Mutating a minibinder against a PAS domain S-box protein

The target was a PAS domain S-box protein from Flavobacterium cellulosilyticum.

Target sequence, possibly a single domain of the protein: MFFKMSFDILSVAKDNYFIKINPAFTRTLGYDEKDIKKIKFMELIHPNDLEYAKEVLEKHCQGIPIVIFRARFLYKDKSCSWIEWSSNIDKKLGIFYSVGRDVSDIVQYEIERNSHK

Starting minibinder: SEAEELEFEEFSLEVQLKLLQLKLERLQEEAKKNGGAVAAQIKEVRRQIKEVKRKLREVRRKRAQ

Every structure and every change in binding came from prediction, not measurement.

The first variant changed F to N at position 8 and R to Y at position 26, both in the binder's first helix. Predicted affinity increased, and it became the baseline, the design on which further mutations were made. Binder position 8 still lay against target P23, and position 26 against target P65. An aromatic ring can stack well on proline, which may have favored tyrosine, but the unchanged partners did not reveal which mutation helped.

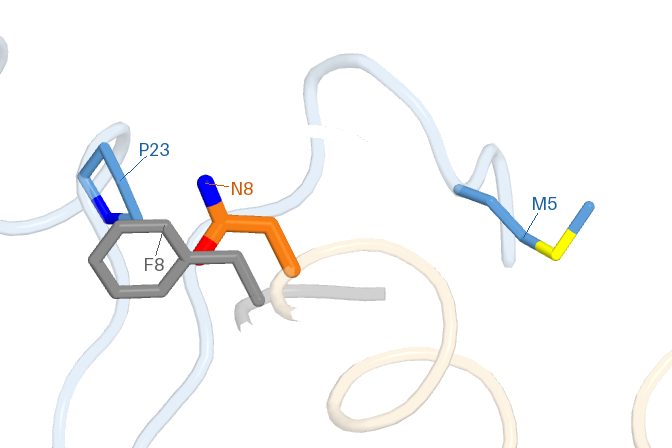
F to N at position 8 near target M5 and P23, with the old side chain gray, the new one orange and target residues blue. Here and below, any dashes link polar atoms that lie close in one sampled model; some don't hold up in repeat predictions, and the text doesn't count them.

Next came A to E at position 3, L to R at position 22 and K to Q at position 23. Predicted binding was greatly reduced, and no reliable complex emerged. In the baseline, binder L22 had rested on target N88, I89 and D90, while binder A3 and K23 made little or no contact. Replacing that leucine with a long, charged side chain was the likeliest cause.

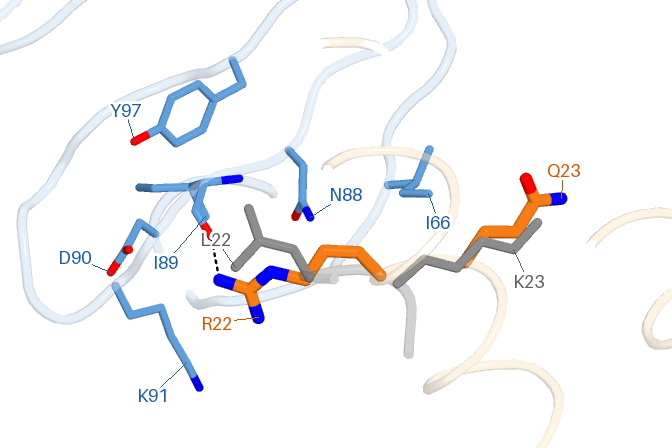
L to R at position 22 and K to Q at position 23, near target I66, N88, I89 and D90.

A variant with S to E at position 12, L to R at position 19 and E to K at position 29 outperformed the baseline in silico and replaced it. Binder S12 had only grazed target M5 and L10, whereas E12 lay against L10 and formed a salt bridge with target K4. Binder L19 had contacted target S87, N88, Y97 and V99. Arginine kept the packing on N88, Y97 and V99 and added hydrogen bonds to target S86, N88 and the Y97 backbone. The pose shifted, bringing binder L22 onto target Y97, while position 29 stayed out of steady contact. The new polar interactions plausibly explained the gain, although no mutation was tested alone.

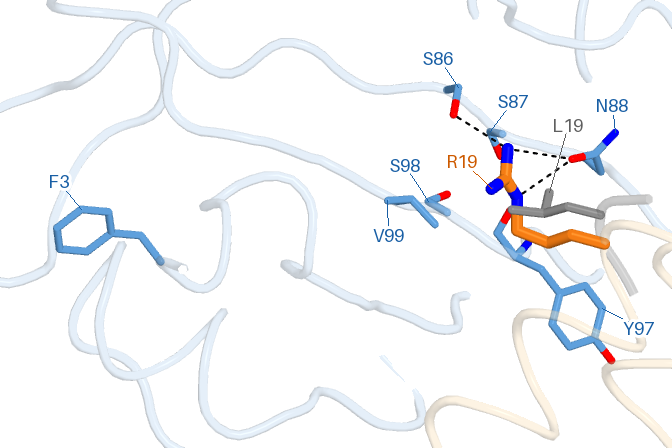
L to R at position 19, among target S86, N88, Y97 and V99.

Changing N to H at position 8 and Y to F at position 26 was predicted to be highly damaging. Binder N8 and Y26 had sat against target P23 and P65, respectively, and the variant could not be placed with confidence. The larger histidine or the missing tyrosine hydroxyl might have mattered, but those contacts did not explain so large a loss.

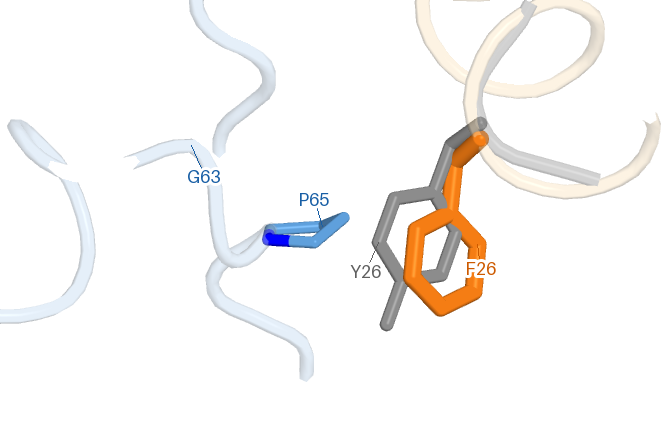
Y to F at position 26, overlaid on the earlier pose near target G63 and P65.

With R to M at position 19 and K to R at position 53, the design ranked lower. Methionine could not reproduce the arginine's hydrogen bonds. The binder adopted a different pose, in which M19 touched target F2, F3, L10 and S11 as well as Y97 and V99. Position 53, in the binder's second helix, had no steady contact either way, suggesting that packing alone at position 19 did not make up for the lost bonds.

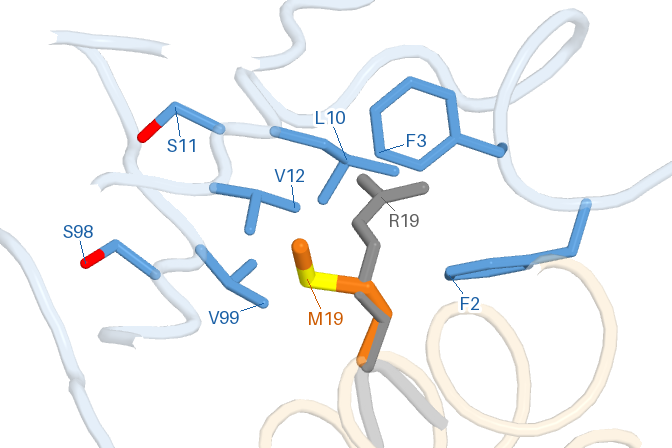
R to M at position 19 near target F2, F3, L10 and V99, with the old binder overlaid on the new pose.

The next variant paired N to Y at position 8 with E to L at position 12. Predicted affinity decreased sharply, leaving no dependable pose. Leucine could not keep the salt bridge from binder E12 to target K4, and tyrosine added bulk where binder N8 had met target P23. Either could have contributed.

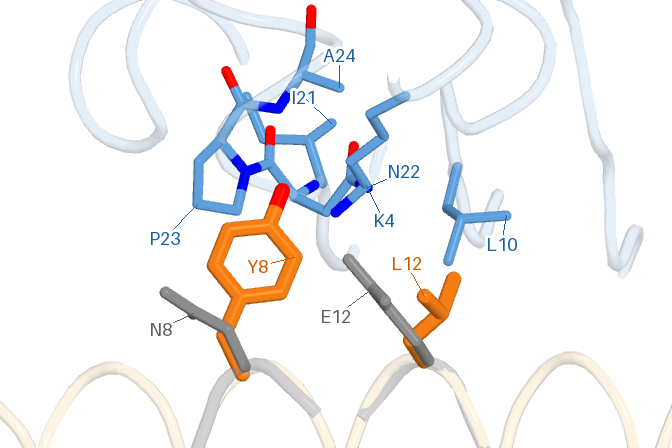
N to Y at position 8 and E to L at position 12, overlaid on the earlier pose near target K4, L10 and P23.

Combining E to D at position 12, K to Y at position 18 and Y to F at position 26 gave a variant that ranked far lower. Its placement was uncertain. Binder K18 had lain along target Y97 and paired with the negative charge of target D90. Tyrosine lacked the charge for that pairing, and the shorter aspartate may have fallen short of target K4. The ring facing target P65 also lost its hydroxyl.

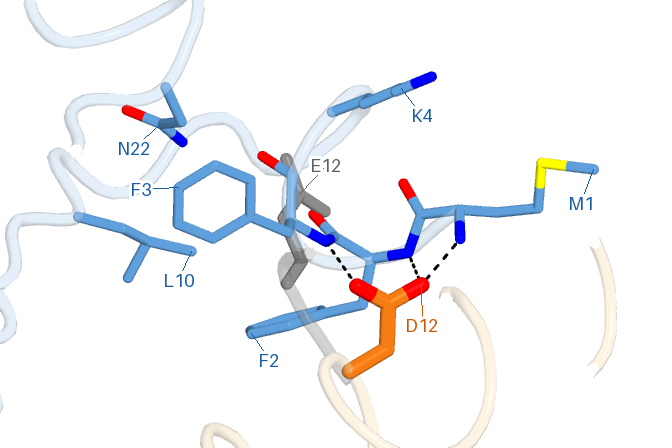
E to D at position 12, near target F3, K4 and L10.

A variant carrying F to M at position 11 and Y to F at position 26 underperformed badly in silico. No trustworthy complex was obtained. Binder F11 had covered target V12, K20, I21 and N22, a patch that may suit a broad, rigid ring better than flexible methionine. The accompanying mutation beside target P65 prevented a firm attribution.

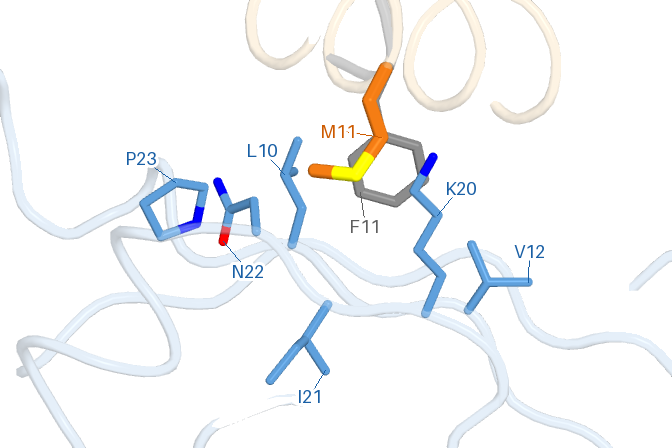
F to M at position 11, overlaid on the earlier pose near target V12, K20, I21 and N22.

The mutations F to E at position 11, R to V at position 19 and Y to F at position 26 together greatly reduced predicted binding. The pose was unresolved. Glutamate put a charge where the binder's ring had met target V12 and I21, and valine had neither the reach nor the polar tip that arginine used at target S86 and N88. Both were plausible causes, alongside the change facing target P65.

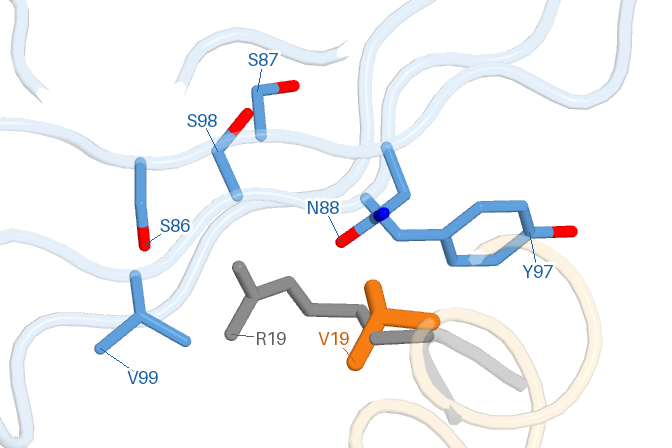
R to V at position 19, overlaid on the earlier pose near target S86, N88, Y97 and V99.

After R to L at position 19 and L to E at position 22, predicted affinity decreased steeply. No convincing pose remained. Leucine at position 19 gave up the arginine's hydrogen bonds, although earlier designs had docked with it. That cast suspicion on binder E22, which replaced hydrophobic packing with a negative charge that target D90 might repel.

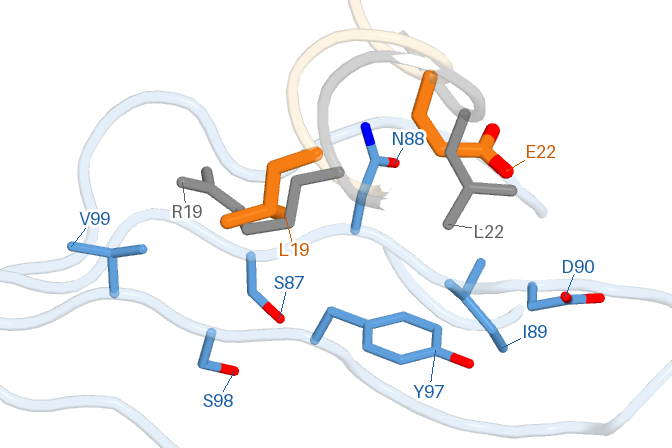
R to L at position 19 and L to E at position 22, near target N88, I89, D90 and Y97.

Another variant introduced K to Q at position 23 and V to T at position 52. Predicted binding was improved, and both mutations entered the baseline. Binder K23 had only brushed target N88, but Q23 hydrogen-bonded to it, as amide side chains readily do. Binder R19 meanwhile lost its hydrogen bond to target S86. Position 52, in the second helix, made no lasting contact before or after, so glutamine was the likelier contributor. Its presence in the earlier variant with binder R22 suggested that the loss there came from the other mutations or the different baseline.

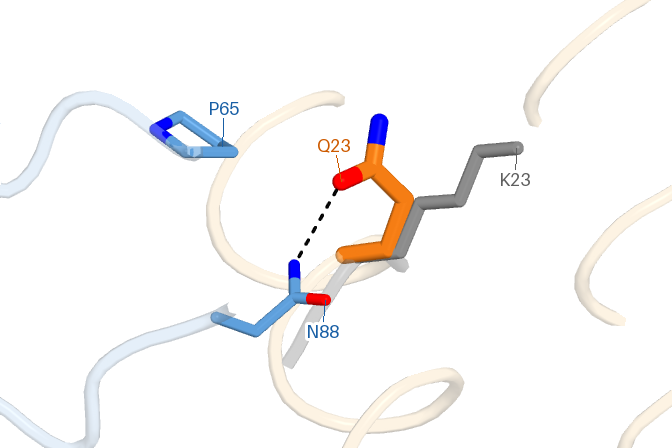
K to Q at position 23, near target P65 and N88.

With E to P at position 12, K to R at position 18 and Y to E at position 26, the design ranked far below the new baseline. It had no reliable placement. Proline may have distorted the helix where binder E12 had touched target L10, and glutamate removed the ring that met target P65. Arginine kept the positive charge facing target D90, but its own effect could not be separated.

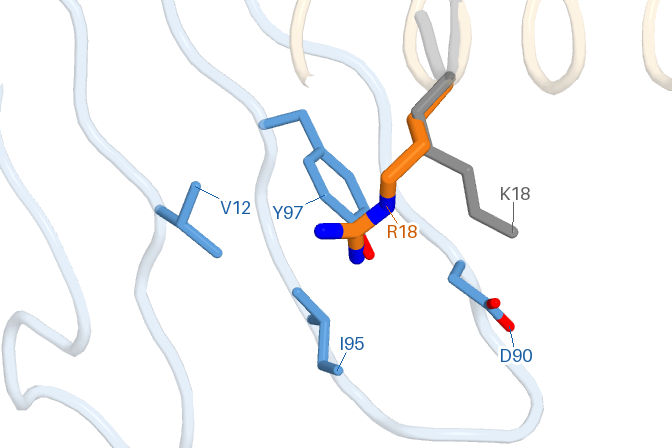
K to R at position 18, overlaid on the earlier pose near target D90 and Y97.

Mutating K to Q at position 18 and L to A at position 22 was predicted to be severely damaging. The complex became uncertain. Both original binder residues had contacted target D90 and Y97. Neutral glutamine could not form the salt bridge and alanine offered much less packing surface, so the pair probably weakened the same patch.

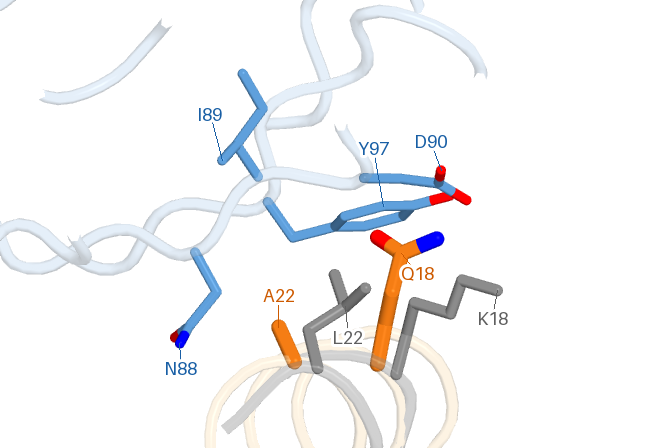
K to Q at position 18 and L to A at position 22, overlaid on the earlier pose near target N88, I89, D90 and Y97.

The variant with Q to L at position 16 and K to M at position 18 underperformed by a wide margin in silico. It yielded no credible pose. Methionine resembles lysine's nonpolar stem but lacks its charge, which again pointed to the salt bridge with target D90. However, binder Q16 had rested on target F3, and its replacement could also have mattered.

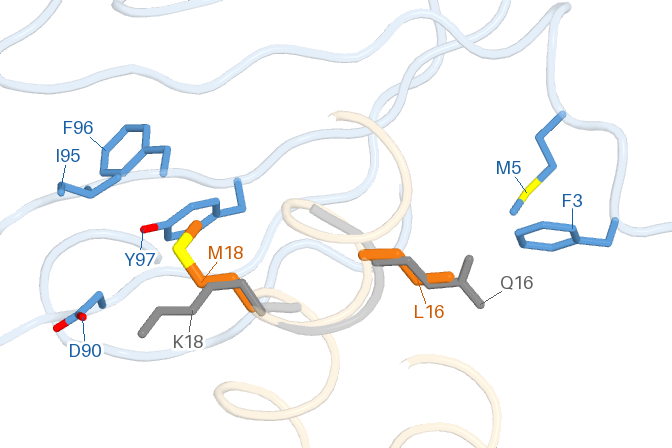
Q to L at position 16 and K to M at position 18, overlaid on the earlier pose near target F3, D90 and Y97.

Next, L to F at position 13, R to G at position 19 and Y to F at position 26 caused a large decrease in predicted affinity. The binder could not be confidently positioned. Its L13 had made no steady contact, whereas R19 had engaged target S86, N88, Y97 and V99. Glycine removed that side chain and may have loosened the helix, though the mutation beside target P65 again confounded the comparison.

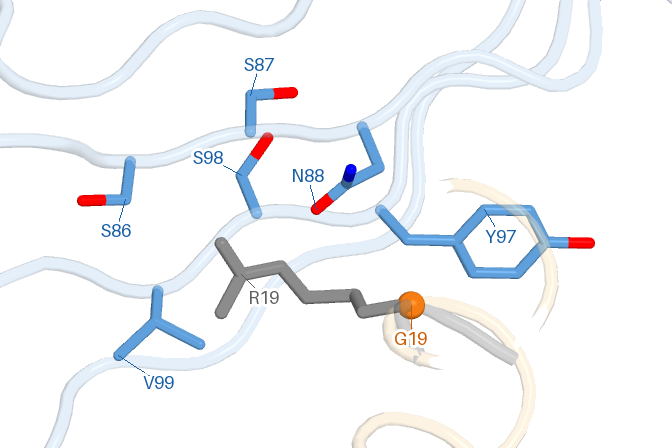
R to G at position 19, overlaid on the earlier pose near target S86, N88, Y97 and V99.

A variant combining E to S at position 12, R to L at position 19 and Y to F at position 26 ranked much lower. Its pose was unreliable. Restoring the starting serine and leucine presumably weakened contact with target L10 and sacrificed the arginine's hydrogen bonds. Since an earlier baseline had docked with both residues, the loss also raised suspicion of binder F26.

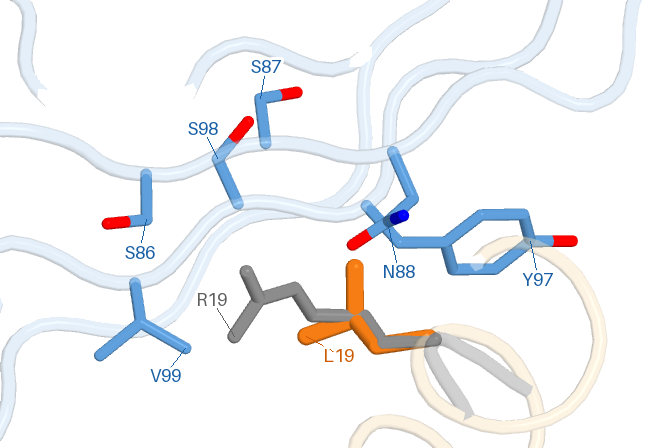
R to L at position 19, overlaid on the earlier pose near target S86, N88, Y97 and V99.

The best design carried N8, E12, R19, Q23, Y26, K29 and T52, and its predicted binding was greatly improved over the start.

Final minibinder: SEAEELENEEFELEVQLKRLQLQLEYLQKEAKKNGGAVAAQIKEVRRQIKETKRKLREVRRKRAQ

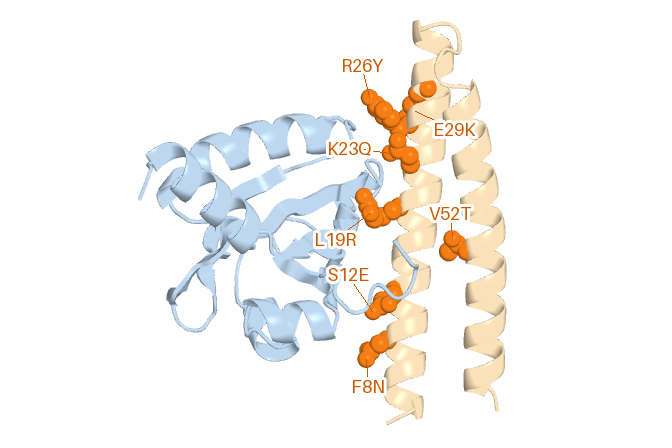
The final complex, with the target pale blue, the binder pale orange and side chains that differ from the start as orange spheres.

Overall, the predictions favored an interface carried by the binder's first helix. For packing, they favored an aromatic F11 on the patch around target L10, V12 and I21, a hydrophobic L22 against target N88, I89, D90 and Y97, and a tyrosine at position 26 on target P65. For polar contacts, they favored a positive K18 opposite target D90, a long R19 hydrogen-bonding to target N88 and the Y97 backbone, and the amide of Q23 beside target N88. Binder N8, E12 and Q16 added contacts with target P23, L10 and F3, respectively.

The changes to avoid appeared to be losing the charge at position 18, replacing arginine at 19, charging or shrinking position 22, removing the ring at 11 and putting proline in the helix. Every variant with phenylalanine at 26 also ranked far lower. Because mutations always came in groups, each of these preferences remained an inference.